Nanobody designs against an alkylphosphonate utilization protein

The target is an alkylphosphonate utilization protein from Bdellovibrionota: MSEQNHNCPECNSSNTYPDGNMWACPECFHEWNPQAQDNPGDSTSSSESTPAFLDANGVPLSTGDTVATTKDLKMGKDTIKSGTKVKNIRLLDDPVDGHDIACKLPGHGSIYLKCSVVKKLS

The starting nanobody, numbered sequentially along its chain, is: EVQLVESGGGLVQPGGSLRLSCAASGRTISTYIFGWFRQAPGKGRELVASIPWAVDMDYYPDSVEGRFTISRDNAKRMVYLQMNSLRAEDTAVYYCAAYRGYDDEYYYEYWGQGTQVTVSS

This is the structural model for those sequences.
């Protein structure tokens, strides 16, 4: 029998499991994207490297920025309206299920967002 | 899927304290945001604290800020709500809940069965 598919890169546990396009370890709670290896395709510009945190318009974001949502976002039966201002965002170097922003939104609590659905406010 | 079990409720005098616990089990709990909600008789449910599992970014509404503190112990897979300076209006069934960030296809919402907190002189 071949080995298990994906051992956790942190603790080498074989109890890992897939969830969407990510893998997770229940022992150390590490999550990773096994498809985070190089893109074969089309994105080899001169910059290699660190993925930038870009808003919906391609503008770089930083932790602490204020942003606005660019479209209505669904949360169960509730909707965050387009144009909702969100202050003091936190960028996540290790995204959670593809979400690279953590923030607080009054009335909704703590939430995760993607950089692609916000725009930076000056 | 996620399973949530609350404990720690009970009867307490005004000004007292309680700590609620929520044991979380299931797949991918690290992708969830955890929250405590309460529902008093005859009222809708109300968020009283939330915290993402992966990020230390807690949130409280004004009604409980300064009195309630949410915390988590990742190794034990526990979420806690410390409630201090309790008042009669804090009487409710308290629920632990888990939800993901939103957007389309990945929204999930799980609830425990609830634990009663009664503040009475």
């Amino acid at each position: 029998m071949s080995e298990q598919n994906h051992n956790c890169p942190e603790c080498n546990s074989s109890n890992t499991y897939p969830d969407g396009n990510m893998w997770a370890c229940p022992e150390c709670f590490h999550e990773w994207n096994p498809q985070a290896q190089d893109n074969p395709g089309d994105s080899t510009s001169s910059s290699e490297s660190t993925p930038a945190f870009l808003d919906a318009n391609g503008v770089p974001l930083s932790t602490g920025d204020t942003v606005a949502t660019t479209k209505d976002l669904k949360m169960g039966k509730d909707t965050i309206k387009s144009g909702t201002k969100v202050k003091n965002i936190r960028l996540l170097d290790d995204p959670v299920d593809g979400h690279d922003i953590a923030c607080k939104l009054p009335g909704h609590g703590s939430i995760y967002l993607k950089c692609s659905v916000v725009k930076k406010l000056s | 899927e996620v399973q949530l079990v609350e404990s720690g409720g009970g009867l307490v005098q005004p000004g007292g304290s309680l700590r609620l616990s929520c044991a979380a089990s299931g797949r991918t709990i690290s992708t969830y945001i955890f929250g405590w909600f309460r529902q008093a008789p005859g009222k809708g449910r109300e968020l009283v604290a939330s915290i993402p599992w992966a990020v230390d970014m807690d949130y409280y509404p004004d009604s409980v800020e300064g009195r309630f503190t949410i915390s988590r112990d990742n190794a034990k897979r526990m979420v806690y709500l410390q409630m201090n300076s309790l008042r009669a209006e804090d009487t409710a069934v308290y629920y632990c809940a888990a939800y993901r960030g939103y957007d389309d296809e990945y929204y999930y919402e799980y609830w425990g069965q609830g634990t009663q907190v009664t503040v009475s002189s």

All structures and binding outcomes here are computed predictions, not measurements.

Design 1, T28G+T31R+E109D, gives a predicted gain in affinity. In the binder's CDR1, Thr31 only grazes the target, whereas Arg31 lies against target Asp97 and forms a salt bridge with it. Binder Gly28 brushes target Glu31, and position 109 has no lasting contact before or after. The new charge pair may explain the gain, but it is not tested alone and CDR3 contacts also shift. All three substitutions carry forward.

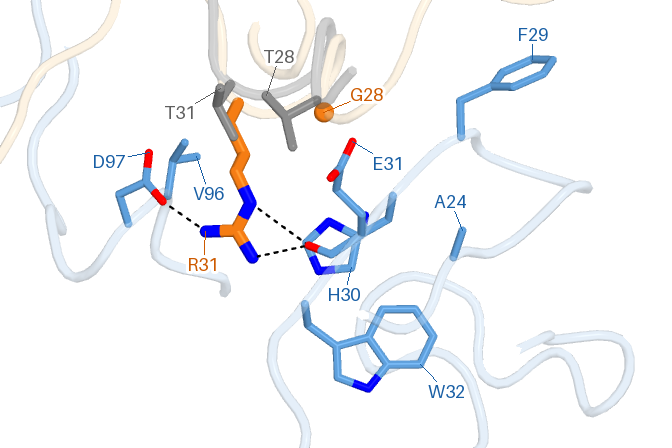
T31R and T28G near target Glu31, Val96 and Asp97, with old side chains gray, new ones orange and target residues blue. Only one of the repeated predictions is pictured each time, with dashes for its possible hydrogen bonds; the discussion ignores those that don't recur across predictions.

In design 2, S50L, predicted binding strength is far lower than for the best design so far. Ser50 in the binder's CDR2 hydrogen-bonds to target Ser110 through both backbone and side chain. Leucine has no hydroxyl and is probably too bulky here; the variant cannot be placed reliably on the target.

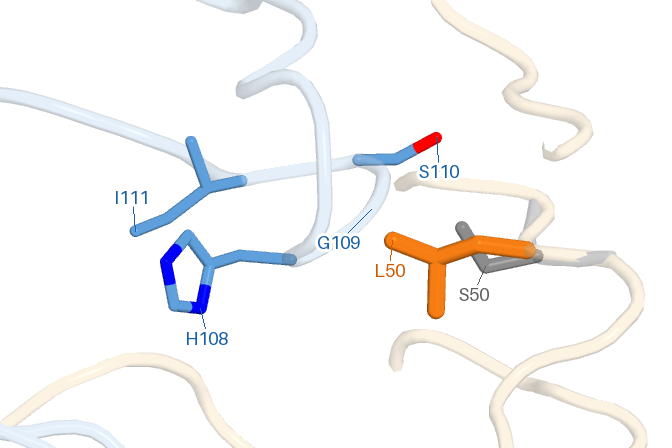
S50L laid onto the earlier pose, beside target His108 through Ile111.

Design 3, M57V, confers no real change in modelled binding. Like methionine, valine rests against target Arg90, Ala102, Cys103 and Lys104 and keeps a backbone hydrogen bond to target Ser110. A shorter hydrophobic side chain seems sufficient, but the substitution is not kept.

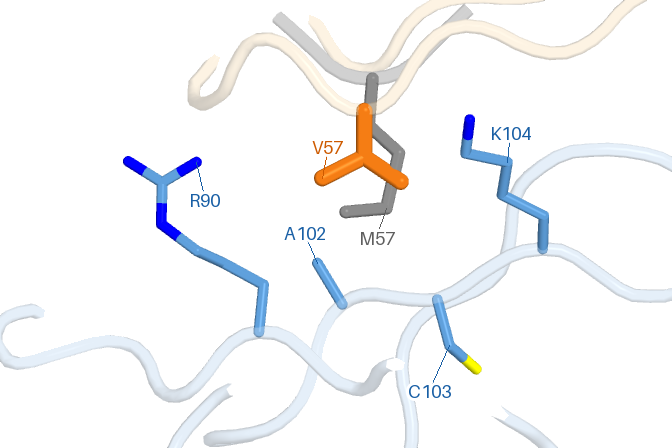
M57V with target Arg90, Ala102, Cys103 and Lys104.

Design 4, D58G+D103T+Y108F, appears detrimental to predicted binding. Binder Gly58 retains the backbone hydrogen bond to target Lys104. In CDR3, Thr103 pairs with the backbone of target Lys74 but gives up aspartate's bond to target His99 and salt bridge to target Lys114. Binder Phe108 loses tyrosine's contact with target Met75 and Gly76. The missing salt bridge is one plausible cause among several.

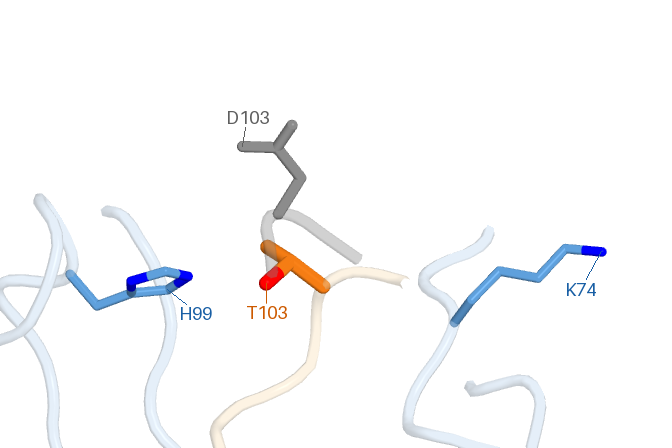
D103T with target Lys74 and His99, the old binder laid onto the new pose.

Design 5, Y59I, is expected to bind less avidly than the best design so far. Binder Tyr59 lies along target Lys104, Pro106 and Gly109 and hydrogen-bonds to the backbone of target Gly107. Isoleucine picks up target Ser110 but loses both Pro106 and the hydrogen bond, suggesting that tyrosine's reach and hydroxyl matter.

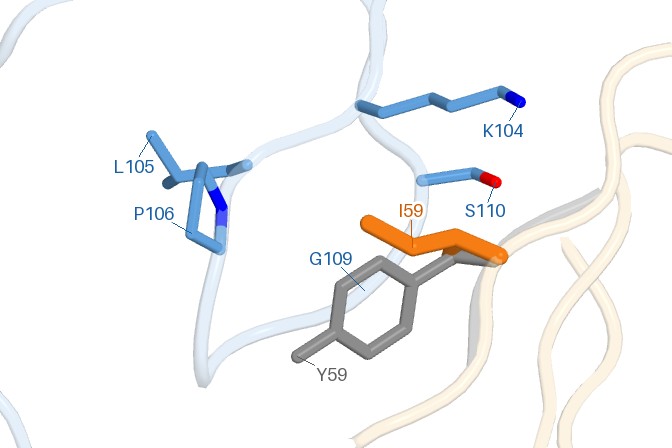
Y59I with target Lys104, Pro106, Gly109 and Ser110, the old binder laid onto the new pose.

Design 6, D58L+R100G+D103N, is predicted to reduce affinity sharply. It removes the charges behind the salt bridges from binder Arg100 to target Asp97 and from binder Asp103 to target Lys114. It also replaces binder Asp58, whose backbone bonds to target Lys104. No dependable structure emerges, so blaming the lost charges remains an inference.

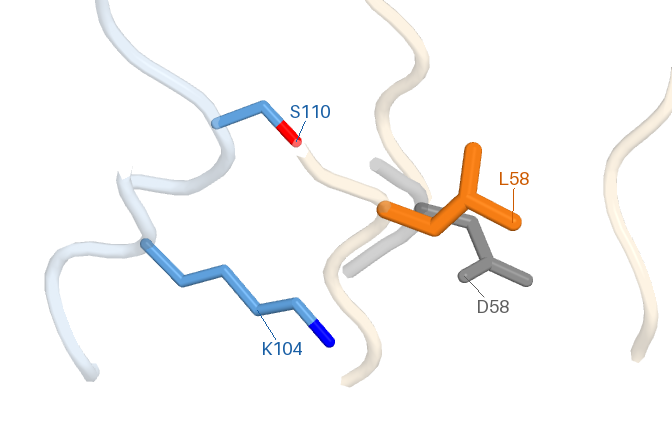
D58L laid onto the earlier pose, beside target Lys104 and Ser110.

Design 7, I29F, comes out at rough parity in predicted affinity. Binder Ile29 hardly reaches target Phe29, while the new ring settles against it. Elsewhere, binder Asp103 loses its bond to target His99. The aromatic contact brings no evident net benefit and is not kept.

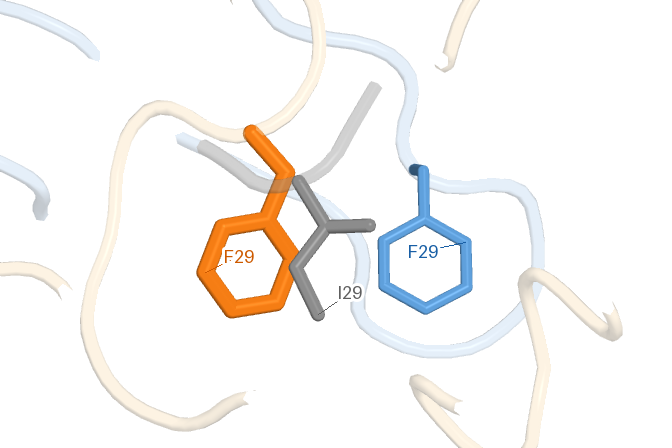
The binder's I29F beside the target's Phe29.

In design 8, Y59H, computed binding strength is lower than for the best design so far. Histidine keeps only the contact with target Gly109, losing target Lys104, Pro106 and the bond to Gly107. Though aromatic and polar, it seems too short to stand in for tyrosine.

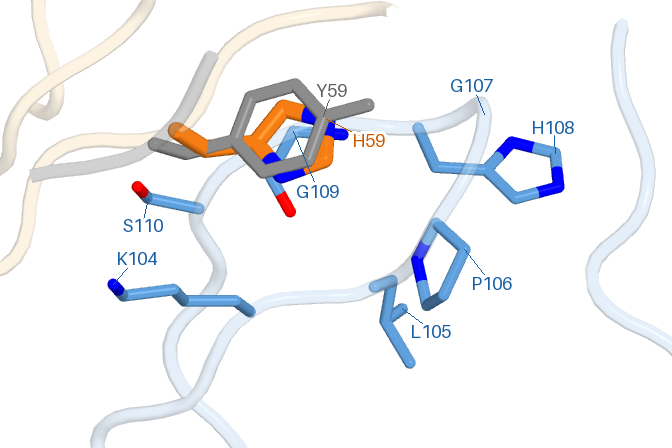
Y59H beside target Lys104 through Ser110.

Judged against the best design so far, design 9, S30D+P52F+Y108D, confers diminished modelled binding. Binder Asp30 turns a faint contact with target His30 into a hydrogen bond. Binder Phe52 adds target Ala102 and Ile111 to proline's contacts with Ser110 and Tyr112, while binder Asp108 leaves target Met75 and Gly76. Binder Met57 loses its backbone bond to target Ser110, so the large ring may be disturbing CDR2, though no substitution is isolated here.

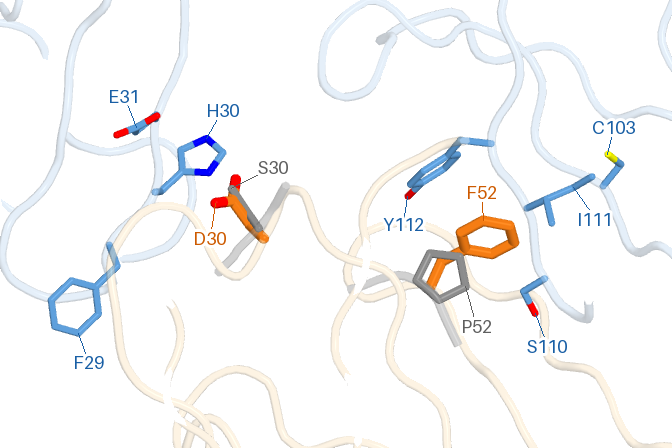
P52F and S30D with target His30, Ser110, Ile111 and Tyr112.

Design 10, P52N+Y99V+R100Y, appears severely detrimental to predicted binding. Beforehand, binder Pro52 sits against target Ser110 and Tyr112, binder Tyr99 touches target Met75 and bonds to the Ser110 backbone, and binder Arg100 pairs with target Asp97. The replacements alter the chemistry of all these contacts, and the resulting model is too uncertain to show which matters most.

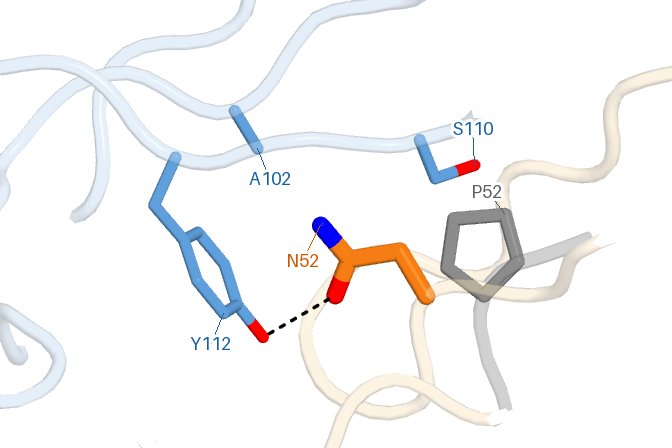
P52N with target Ala102, Ser110 and Tyr112.

Design 11, R100D, gives a large predicted loss of affinity. The salt bridge to target Asp97 gives way to negative charges close together. Since this substitution stands alone, trading attraction for repulsion is the likely cause.

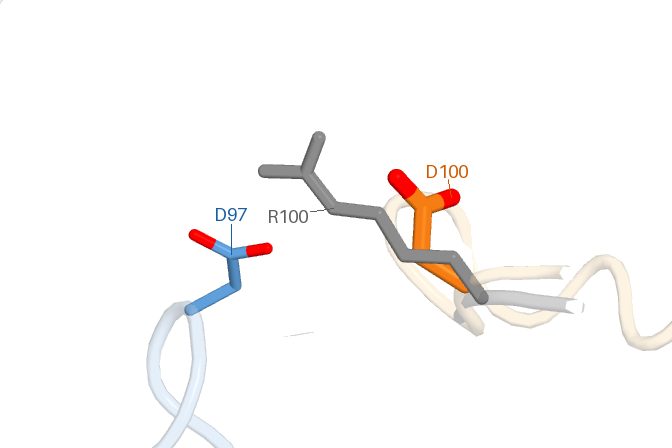
R100D beside target Asp97.

In design 12, D58Y+Y59M+D103N, expected binding strength is far lower than for the best design so far. Methionine lacks the hydroxyl that reaches target Gly107, asparagine lacks the charge that pairs with target Lys114, and tyrosine adds bulk near target Lys104. Any of these could contribute, and there is no trustworthy pose to distinguish them.

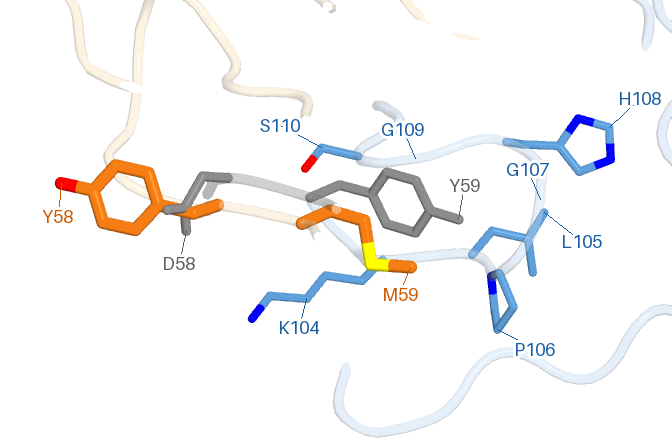
Y59M and D58Y beside target Lys104 through Ser110.

Design 13, G28L+Y59N+Y106T, confers greatly diminished binding in the model. Binder Leu28, like glycine, only skims the target, and binder Asn59 loses target Pro106 and Gly107. Binder Tyr106 pairs with the backbone of target Lys74 and Gly76, lies against Met75 and Ile111, and bonds to the target Tyr112 backbone; threonine retains only faint contacts. Losing either tyrosine, or both, probably explains the drop.

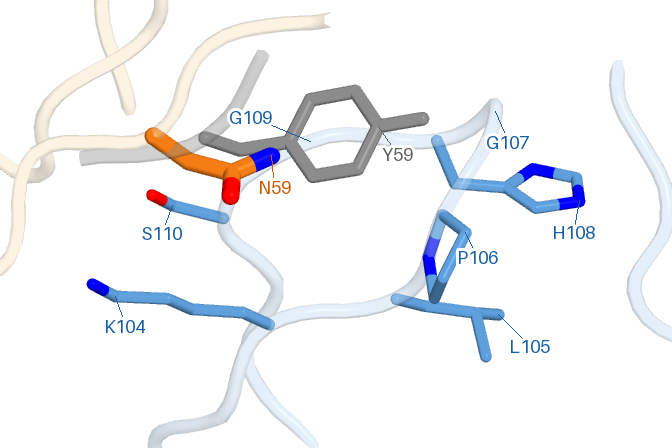
Y59N beside target Lys104 through Ser110.

Design 14, A54Q+D103Y+Y106M, appears detrimental to computed binding. Binder position 54 stays at the margin. Binder Tyr103 spreads over target Leu73, His99, Leu113, Lys114 and Val117 but forfeits the salt bridge, and binder Met106 holds none of tyrosine's contacts. The whole nanobody shifts, and the added packing apparently fails to repay the losses.

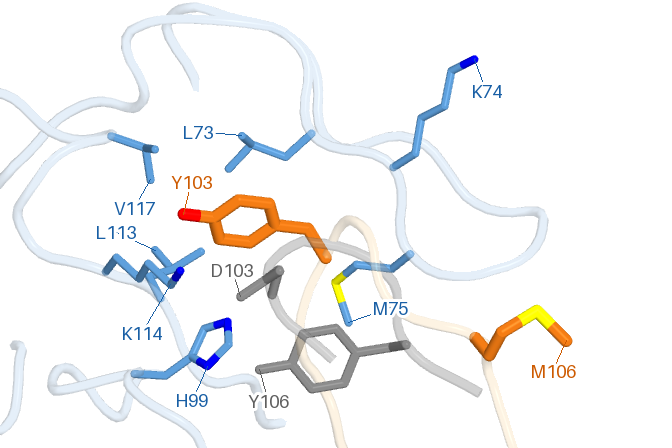
D103Y and Y106M with target Leu73, Met75, His99 and Lys114, the old binder laid onto the new pose.

Design 15, A54W+V55L+Y59L, is expected to bind far less avidly than the best design so far. Binder Ala54 lies just within reach of target Val96 and Tyr112, and binder Val55 rests on target Arg90, Leu92 and Tyr112. Enlarging both may crowd CDR2, while binder Leu59 cannot make tyrosine's hydrogen bond. The variant has no reliable placement to confirm either idea.

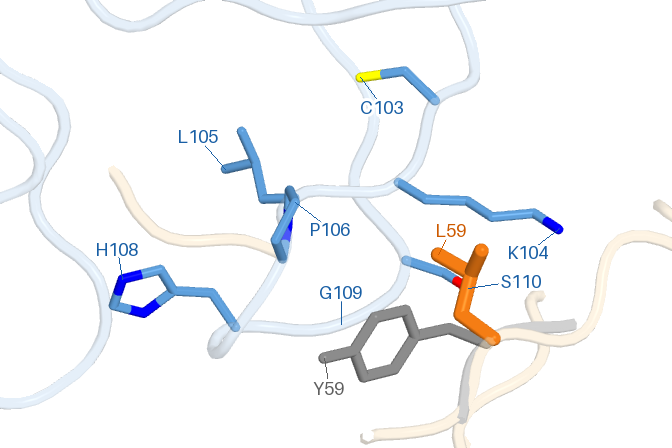
Y59L laid onto the earlier pose, beside target Lys104, Pro106 and Gly109.

Design 16, S50H, is predicted to reduce affinity greatly. As with leucine, no convincing complex forms once the serine that bonds to target Ser110 is replaced. Polar and nonpolar replacements fare alike, which suggests a lack of room.

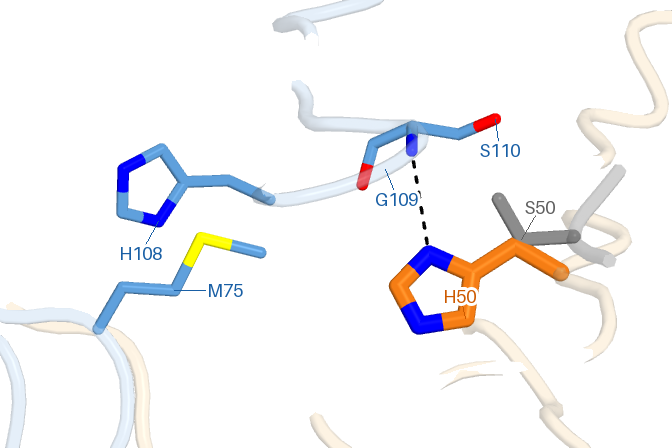
S50H with target Met75, His108, Gly109 and Ser110.

Design 17, Y108D, is expected to bind more avidly than the best design so far, and is kept. Binder Tyr108 lies against target Met75 and Gly76, whereas aspartate makes no lasting contact, so local contacts do not explain the gain. The effect may be indirect: binder Ala54, Tyr59 and Tyr102 gain contacts with target Val96, Ser110 and Leu73, respectively, although binder Arg31 loses its salt bridge and Ser50 some hydrogen bonding. The loss in design 9 therefore probably involves S30D, P52F or both.

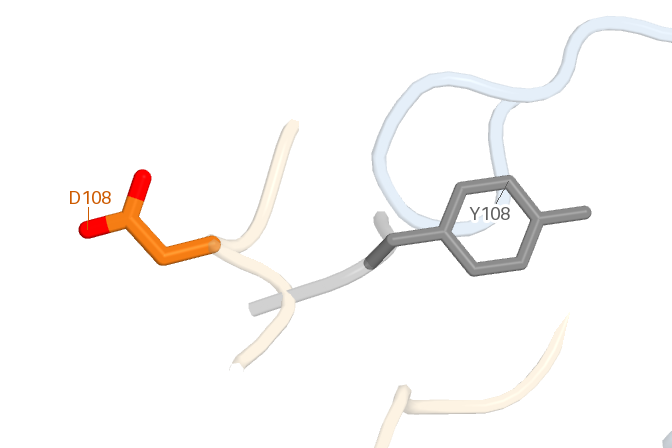
Y108D, the old binder laid onto the new pose, with no target residue close enough to draw.

The best design overall is design 17, carrying T28G+T31R+Y108D+E109D. Its interface is modelled with confidence, and it is predicted to bind far better than the starting nanobody.

Its sequence is: EVQLVESGGGLVQPGGSLRLSCAASGRGISRYIFGWFRQAPGKGRELVASIPWAVDMDYYPDSVEGRFTISRDNAKRMVYLQMNSLRAEDTAVYYCAAYRGYDDEYYDDYWGQGTQVTVSS

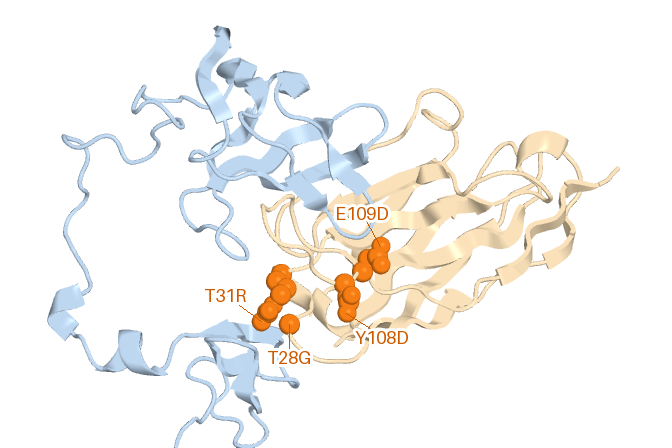
The final complex, with the target pale blue, the binder pale orange and side chains that differ from the start as orange spheres.

The predictions favor a CDR2 fitted closely to the target stretch from Ala102 to Tyr112. On the binder, that means a small hydrogen-bonding Ser50, compact residues at 52, 54 and 55, methionine or valine at 57, and Tyr59 reaching the backbone of target Gly107. They also favor complementary charges, with binder Arg100, and less certainly Arg31, at target Asp97, and binder Asp103 and Asp104 at target Lys114 and Lys71. In the final model, binder Tyr102 covers a hydrophobic patch of target Leu73, Met75, Ile80, Ile111 and Leu113, though it is never substituted, and binder Tyr99 and Tyr106 meet target Met75 and Gly76. Aspartate is preferred to tyrosine at binder position 108.

The clearest things to avoid in the binder are bulk at 50, shorter replacements for Tyr59 and negative charge at 100. Replacing Asp103 or Tyr106, or enlarging 52, 54 or 55, also looks unfavorable, although that evidence comes only from combined substitutions.